# Designing a minibinder for prepilin peptidase dependent protein D

The target is prepilin peptidase dependent protein D from Enterobacteriaceae.

Target sequence: MSPNRTAVELCALEHGGTSTCDAGVNGIPSPVITRYVSGMSVEKGVITLTGQESLNGLNVIMTPAWDNANGITGWTRNCNIQSDSTLQQACEDVFRFDAN

Starting binder sequence: SNQKIQALFASRAAAKEMLRQVTRFAIEEDPKDPDVKKLKKVLRQLKRAIKRSGAHTPEMRRLQRKAYRLFIRLFRRQIMSAI

A model of the two together, with the target as the first chain:
């Protein structure tokens, strides 16, 4: 469902790791800006998202777990909106199935 | 975790904090969105329930859960469109 995660997984398989898996190269899309997302990046397979408008103050970091034998075996996420426990919990709920 | 989620519904203080935080979220959403309209209605109901009682009533807890479900639906939609 996530085109950036899929692109990173393919990039990592093709290149034997995440070190060259950056936005705009190696099959990874250029960053997208939406009404609610002011910034997005992919750097060495790490996907970051910065919120705006209703998501103002939200930062999400999605980090791949690379394994030489099995490729990317999972993703962890870090939701960083410390002063707002409801938004923090919502971010954790949204990414709960992707936490490895 | 489930424990952290349940804490959101566990007290009158949590209800007040949810009202504050989710209202801040809702006013920045698209006012024409039916889910946003429904969320704002639930937030008004929650605000009134908080004003009516100094205790954490079952009605207050029900409204917290309803507000959270609508909020997470909108939040998920805004994040998933980008990633």
């Amino acid at each position: 469902m996530s085109p950036n995660r899929t692109a990173v997984e393919l990039c990592a398989l093709e290149h034997g790791g995440t070190s060259t898996c950056d936005a705009g190269v190696n099959g990874i899309p250029s960053p997208v800006i939406t009404r609610y997302v002011s910034g997005m990046s992919v750097e060495k397979g790490v996907i970051t998202l910065t919120g705006q408008e209703s998501l103002n103050g939200l930062n999400v970091i999605m980090t791949p777990a690379w394994d030489n034998a099995n490729g990317i075996t999972g993703w962890t996420r870090n939701c960083n909106i410390q002063s707002d426990s409801t938004l923090q919990q919502a971010c954790e709920d949204v990414f709960r199935f992707d936490a490895n | 975790s489930n424990q952290k989620i349940q804490a959101l519904f566990a007290s009158r203080a949590a209800a007040k904090e949810m009202l504050r935080q989710v209202t801040r979220f809702a006013i920045e959403e698209d006012p024409k969105d039916p889910d946003v309209k429904k969320l704002k209605k639930v937030l008004r109901q929650l605000k009134r329930a908080i004003k009516r009682s100094g205790a954490h009533t079952p009605e207050m807890r029900r409204l917290q859960r309803k507000a959270y479900r609508l909020f997470i639906r909108l939040f998920r939609r805004q994040i998933m469109s980008a990633i």

Every structure and change in binding described here is predicted, not measured.

## The target's helix and the loops at Tyr36 and Ser54

Binder Tyr68, in helix 4, hydrogen-bonds to target Asp93. What happens when Y68R offers that acid a positive charge?

Prediction: Computed binding is about the same, and the starting sequence remains the working design. Arg68 forms a salt bridge with target Asp93, but some packing elsewhere is lost, perhaps cancelling any gain.

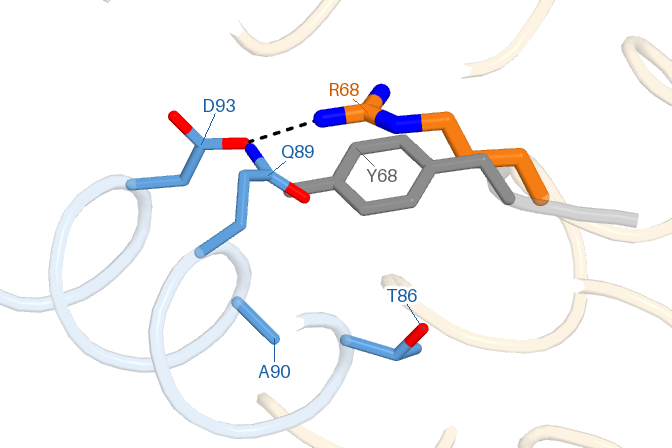
Y68R, with the old side chain in gray, the new one in orange and target Thr86, Gln89, Ala90 and Asp93 in blue. Dashes in these pictures mark polar contacts in a single prediction; the text counts only contacts that most of the models share.

In binder helix 2, Phe25 rests against target Ser54. How does the small, polar side chain of F25S fare?

Prediction: The mutant underperforms in silico. No reliable bound arrangement emerges, so a need for the ring's packing is only an inference.

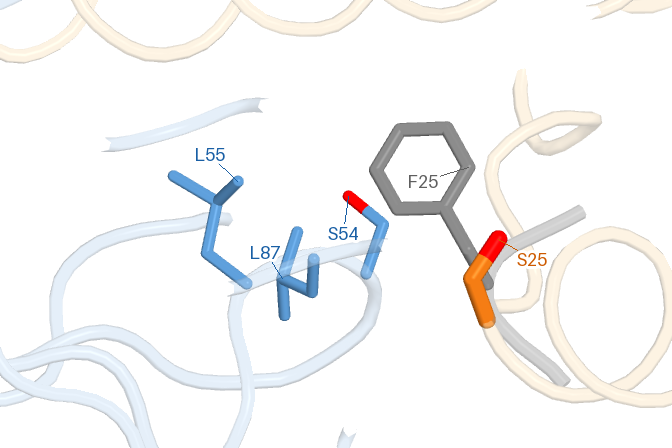
F25S beside target Ser54, Leu55 and Leu87.

Binder Ile5, in helix 1, touches target Gln89 and Asp93. Does moving its branch point with I5L matter?

Prediction: Computed binding hardly moves. Leu5 keeps only the Gln89 contact, while binder Gln21 gains a hydrogen bond to target Ser85. Either isomer seems acceptable.

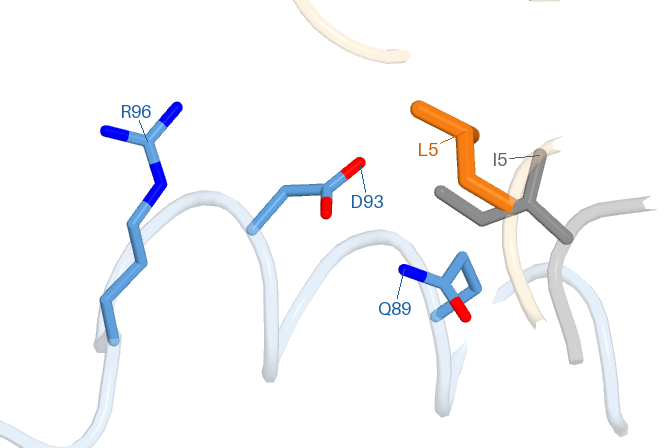
I5L with target Gln89, Asp93 and Arg96.

Binder loop residue Glu29 lies against target Tyr36 and Ser54, hydrogen-bonding to the serine. What does the hydrophobic substitution E29I do?

Prediction: Computed binding goes down, and the complex is too uncertain to read contacts from. A bulky, branched side chain may fit this loop poorly.

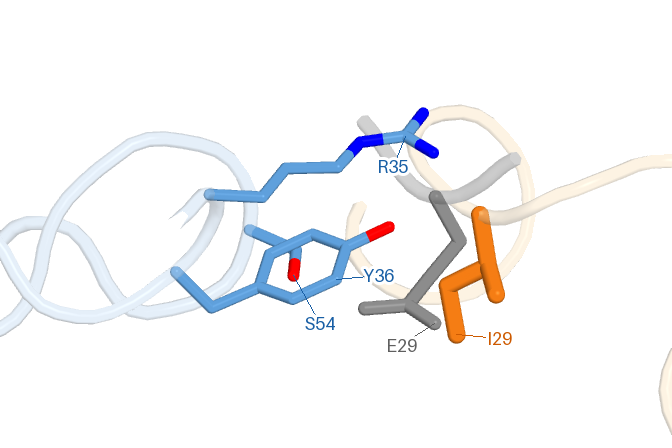
E29I near target Arg35, Tyr36 and Ser54.

Gln78, in binder helix 4, contacts target Tyr36 and Leu55. What if Q78N keeps the amide but shortens its reach?

Prediction: The mutant is about level with the working design. Asn78 retains both contacts and hydrogen-bonds to target Ser54, possibly offsetting a lost hydrogen bond between binder Asp30 and target Tyr36.

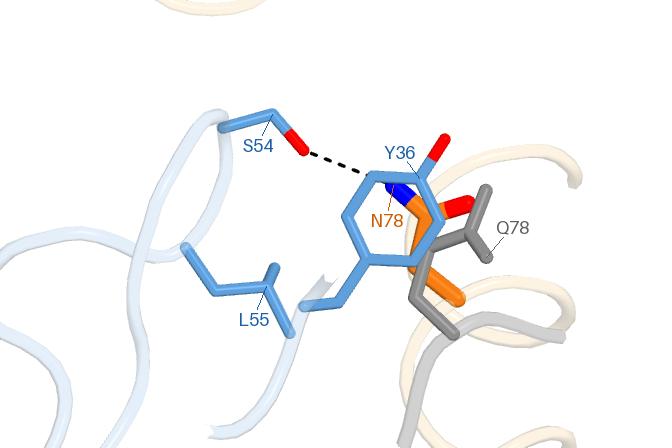
Q78N among target Tyr36, Ser54 and Leu55.

Binder loop residue Asp30 hydrogen-bonds to target Tyr36 through its backbone. What follows when D30A removes its carboxylate?

Prediction: The mutant underperforms in silico and cannot be placed reliably on the target. Alanine has the same backbone groups, so the original contact alone does not explain the drop.

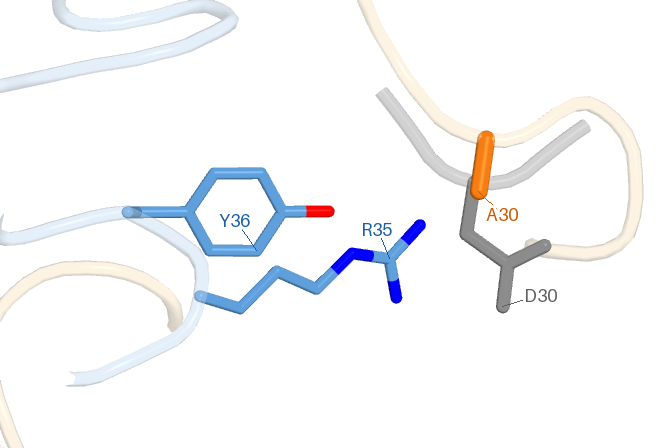
D30A next to target Arg35 and Tyr36.

Binder Glu29 still touches target Tyr36 and hydrogen-bonds to Ser54. How does E29S, which is small and uncharged, compare?

Prediction: Computed binding goes up sharply, and E29S enters the working design. Ser29 only grazes the target, but other contacts form: binder Glu28 makes a backbone-to-backbone hydrogen bond with target Ser54, binder Gln78 bonds to that same serine, and binder Asp30 meets target Arg35. Binder Glu28 also no longer crowds the like charge of target Glu53. Unlike glutamate or isoleucine, serine probably leaves the loop room to settle.

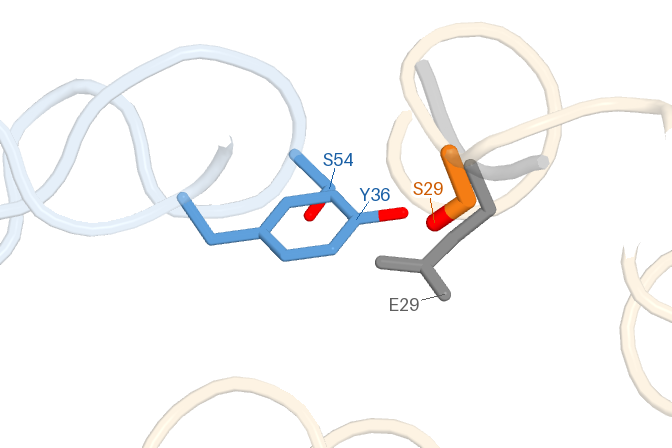
E29S with target Tyr36 and Ser54.

## Along the target's helix and its hydrophobic flank

Leu8, in binder helix 1, lightly brushes target Thr86 and Gln89. What comes of introducing proline with L8P?

Prediction: Computed binding is essentially unchanged. Pro8 makes no lasting contact, and binder Lys4 loses its contact with target Gln89. Proline usually disturbs helices, so this stretch probably contributes little.

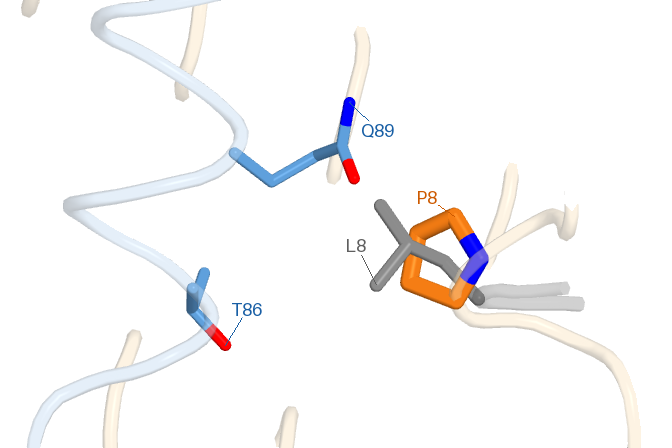
L8P near target Thr86 and Gln89.

Arg24, in binder helix 2, forms a salt bridge with target Asp84. What is the effect of removing its charge with R24L?

Prediction: The two designs perform about equally in silico, although Leu24 has no stable target partner and binder Glu28 loses its backbone bond to target Ser54. The salt bridge may barely repay the cost of shedding water.

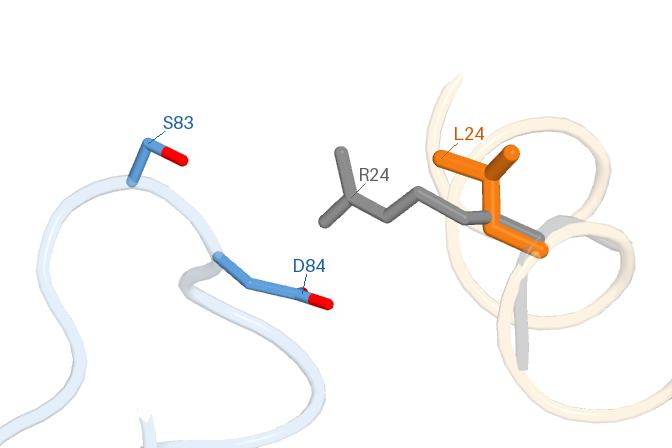
R24L with target Ser83 and Asp84.

Phe75, in binder helix 4, contacts target Leu55, Leu58, Leu87, Ala90, Cys91 and Val94. How does this hydrophobic patch respond to the smaller side chain of F75V?

Prediction: The mutant outperforms the working design in silico by a wide margin and replaces it. Valine keeps only target Leu87 and Ala90 as partners. Elsewhere, binder Gln78 gains contact with target Leu55, and binder Ile83 gains a backbone-to-backbone hydrogen bond with target Asn4, though a few other contacts disappear. The ring may have been too large for helix 4 to seat comfortably.

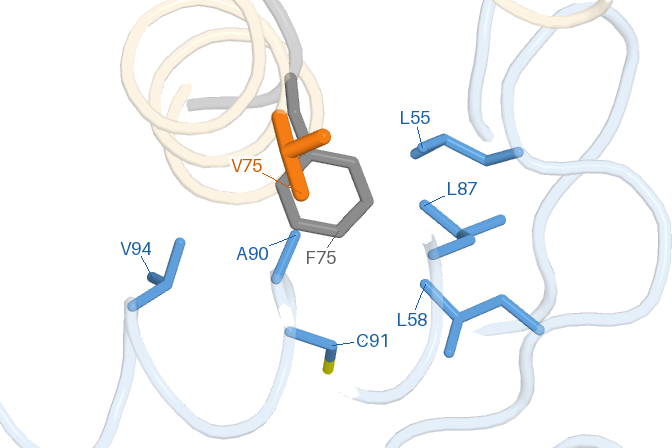
F75V against target Leu55, Leu58, Leu87, Ala90, Cys91 and Val94.

## Between target Tyr36 and Ser54

Binder Ser29 makes only glancing contact with target Arg35, Tyr36 and Ser54. What does the somewhat larger amide of S29N bring?

Prediction: Computed binding goes down. Asn29 presses against target Tyr36, while binder Asp30 loses its packing and salt bridge with target Arg35. As with glutamate and isoleucine, extra bulk seems to hinder the loop.

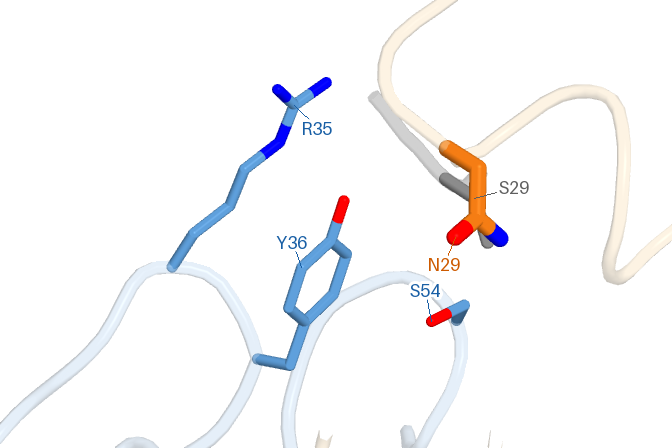
S29N beside target Arg35, Tyr36 and Ser54.

Binder Gln78 now hydrogen-bonds to target Ser54 as well as touching Tyr36 and Leu55. How does the nonpolar substitution Q78I perform?

Prediction: It underperforms badly in silico. Ile78 keeps the packing but cannot make the hydrogen bond, and binder Ile79, Met80 and Ala82 lose hydrophobic contacts. Since asparagine is tolerated in the starting design, this position appears to favor an amide.

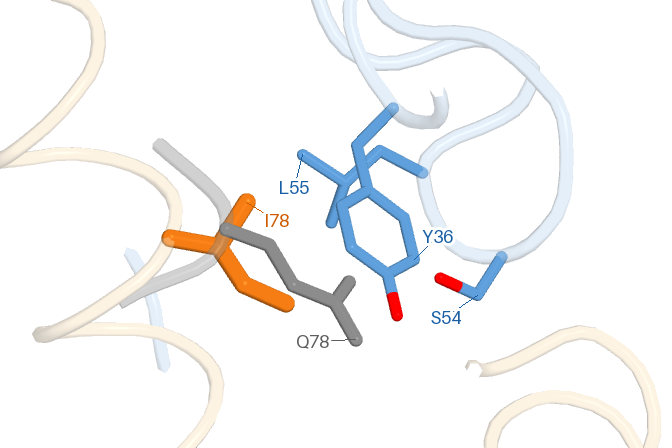
Q78I with target Tyr36, Ser54 and Leu55.

## The binder's C-terminus and middle helices

The binder's terminal Ile83 touches target Met62 and hydrogen-bonds through its backbone to target Ser2 and Asn4. Does I83L make a difference?

Prediction: Computed binding holds steady. Leu83 keeps those partners and reaches target Leu49, though the backbone-to-backbone bond with Asn4 is lost. The exact branching seems unimportant.

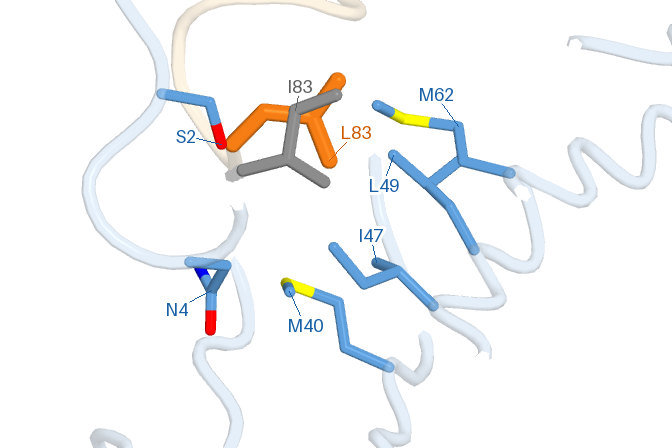
I83L among target Ser2, Asn4, Leu49 and Met62.

Lys38, in binder helix 3, has no persistent contact with the target. What does trimming it with K38A do?

Prediction: Little changes in silico. Ala38 also stays clear of the target, as expected for a position outside the interface.

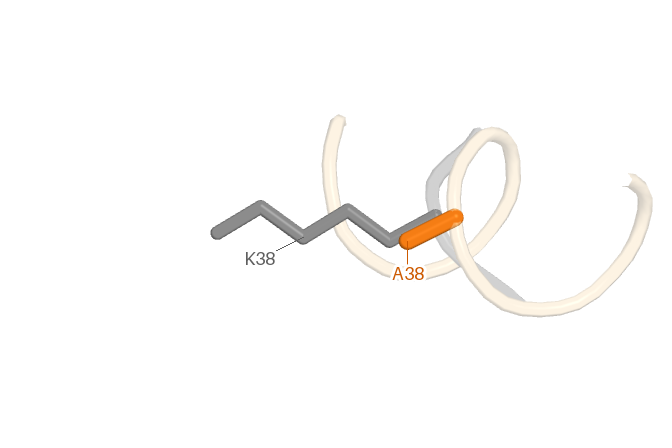
K38A, with no target residue close enough to be drawn.

Gln21, in binder helix 2, touches target Ser85 and hydrogen-bonds to both the backbone and side chain of target Thr86. What if Q21Y puts an aromatic ring there?

Prediction: Computed binding goes down. Tyr21 lies against target Asp84, Thr86 and Leu87 but makes neither hydrogen bond. Packing apparently cannot replace a well-placed amide at the start of the target's helix.

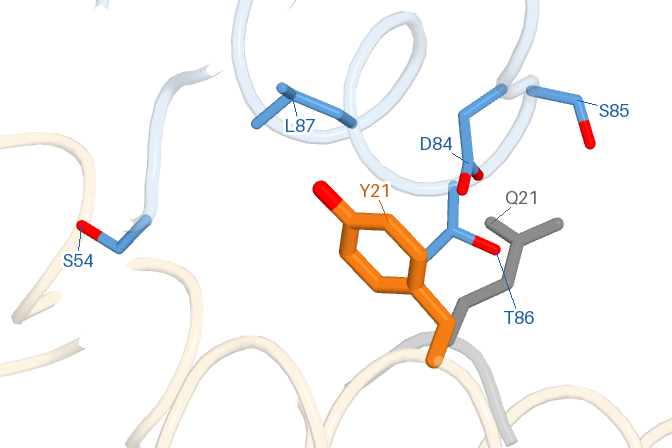
Q21Y near target Asp84, Ser85, Thr86 and Leu87.

## Binder helix 4 and the neighboring polar edge

Ile79, in binder helix 4, contacts target Leu58. How does the larger side chain of I79Y fare?

Prediction: Computed binding goes down steeply. Tyr79 reaches target Val37, Leu49, Leu55, Leu58, Val60 and Phe95, but binder Met80 loses target Phe95 and binder Ile83 loses its bond to target Ser2. The ring may displace the end of the helix, and burying a hydroxyl among nonpolar groups may add to the cost.

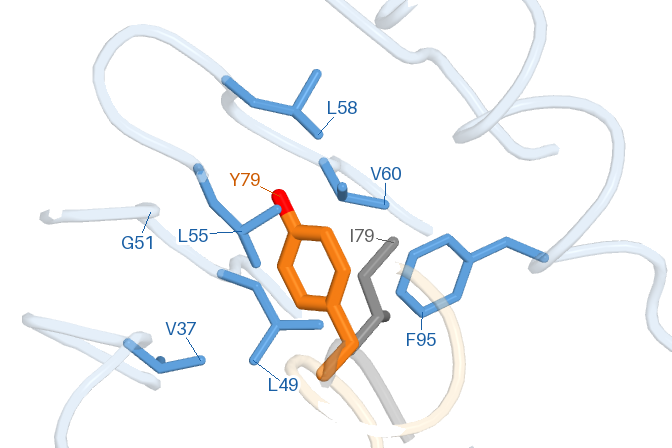
I79Y amid target Val37, Leu49, Leu55, Leu58, Val60 and Phe95.

Next along the helix, binder Met80 leans on target Phe95. What happens when M80F offers that ring an aromatic partner?

Prediction: The mutant roughly matches the working design in silico. Phe80 only skims target Met1, Ser2, Val94 and Phe95, suggesting that it finds no snug site.

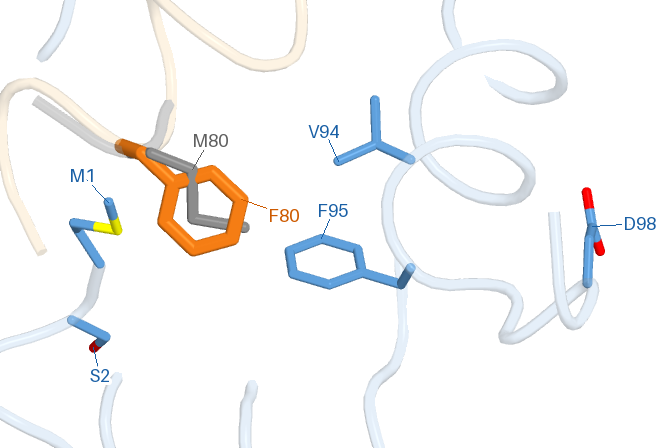
M80F with target Met1, Ser2, Val94 and Phe95.

Phe71, in binder helix 4, sits against target Thr86, Leu87 and Ala90. What results when F71M swaps the ring for a flexible chain?

Prediction: Computed binding goes up, and F71M joins the working design. Met71 keeps the same partners. Binder Gln21 gains a hydrogen bond to target Ser85 and binder Val22 meets target Thr86, while some packing elsewhere is lost. The slimmer side chain may let helix 2 fit more closely.

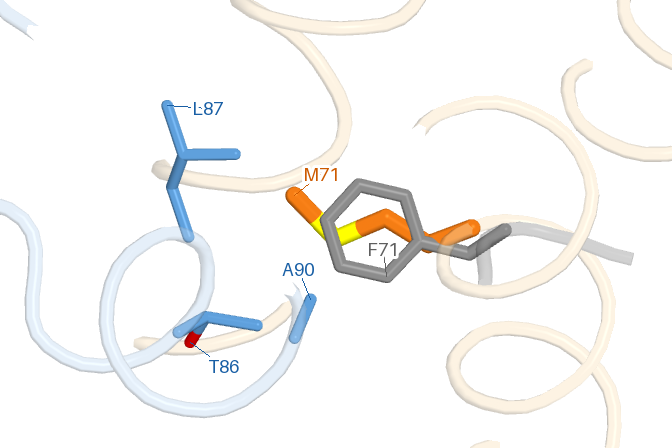
F71M against target Thr86, Leu87 and Ala90.

Glu28, in binder helix 2, touches target Glu53 and Ser54 and shares a backbone hydrogen bond with the serine. What does reversing its charge with E28K do?

Prediction: Computed binding stays about where it is, so Glu28 is kept. Lys28 touches the same residues, but lacks the backbone bond and forms no salt bridge with target Glu53. A nearby opposite charge seems insufficient by itself.

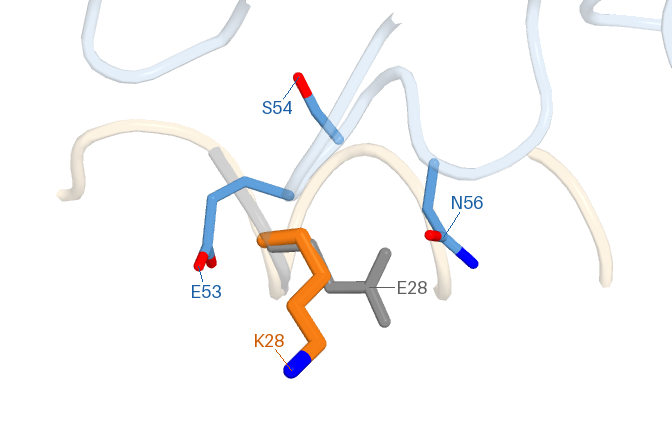
E28K beside target Glu53, Ser54 and Asn56.

## The whole interface

The best design overall carries E29S, F71M and F75V. It far outperforms the starting design in silico, and its interface is predicted with confidence.

Final binder sequence: SNQKIQALFASRAAAKEMLRQVTRFAIESDPKDPDVKKLKKVLRQLKRAIKRSGAHTPEMRRLQRKAYRLMIRLVRRQIMSAI

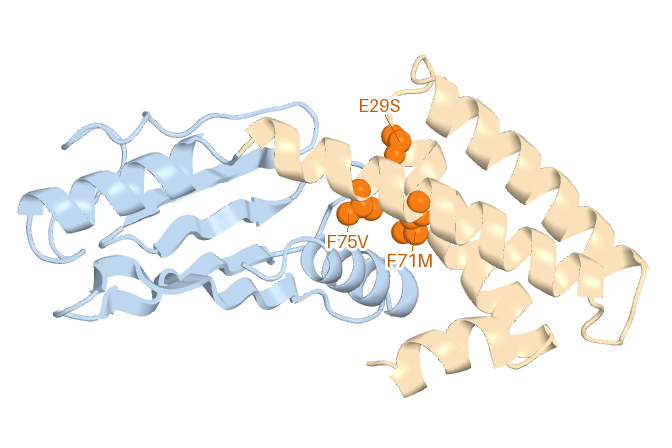
The final complex, with the target in pale blue, the binder in pale orange and the side chains changed by E29S, F71M and F75V as orange spheres.

The predictions favor moderately sized hydrophobic side chains on binder helix 4, facing the target surface around Leu55, Leu87, Ala90 and Val94. Methionine is preferred to an aromatic ring at binder position 71, valine at 75 and isoleucine at 79. Touching more target residues does not guarantee better computed binding.

Around that core, they favor amides at binder positions 21 and 78, hydrogen-bonding to target Thr86 and Ser54 respectively. They also favor a small residue at binder position 29, with Phe25 and Asp30 retained. Binder positions 5, 8, 24, 28, 38, 68, 80 and 83 each tolerate the one substitution tried.

The changes to avoid, according to the predictions, are adding bulk at binder position 29, placing large rings at 71, 75 or 79, trimming Phe25 or Asp30, and trading either amide's hydrogen bonds for packing alone.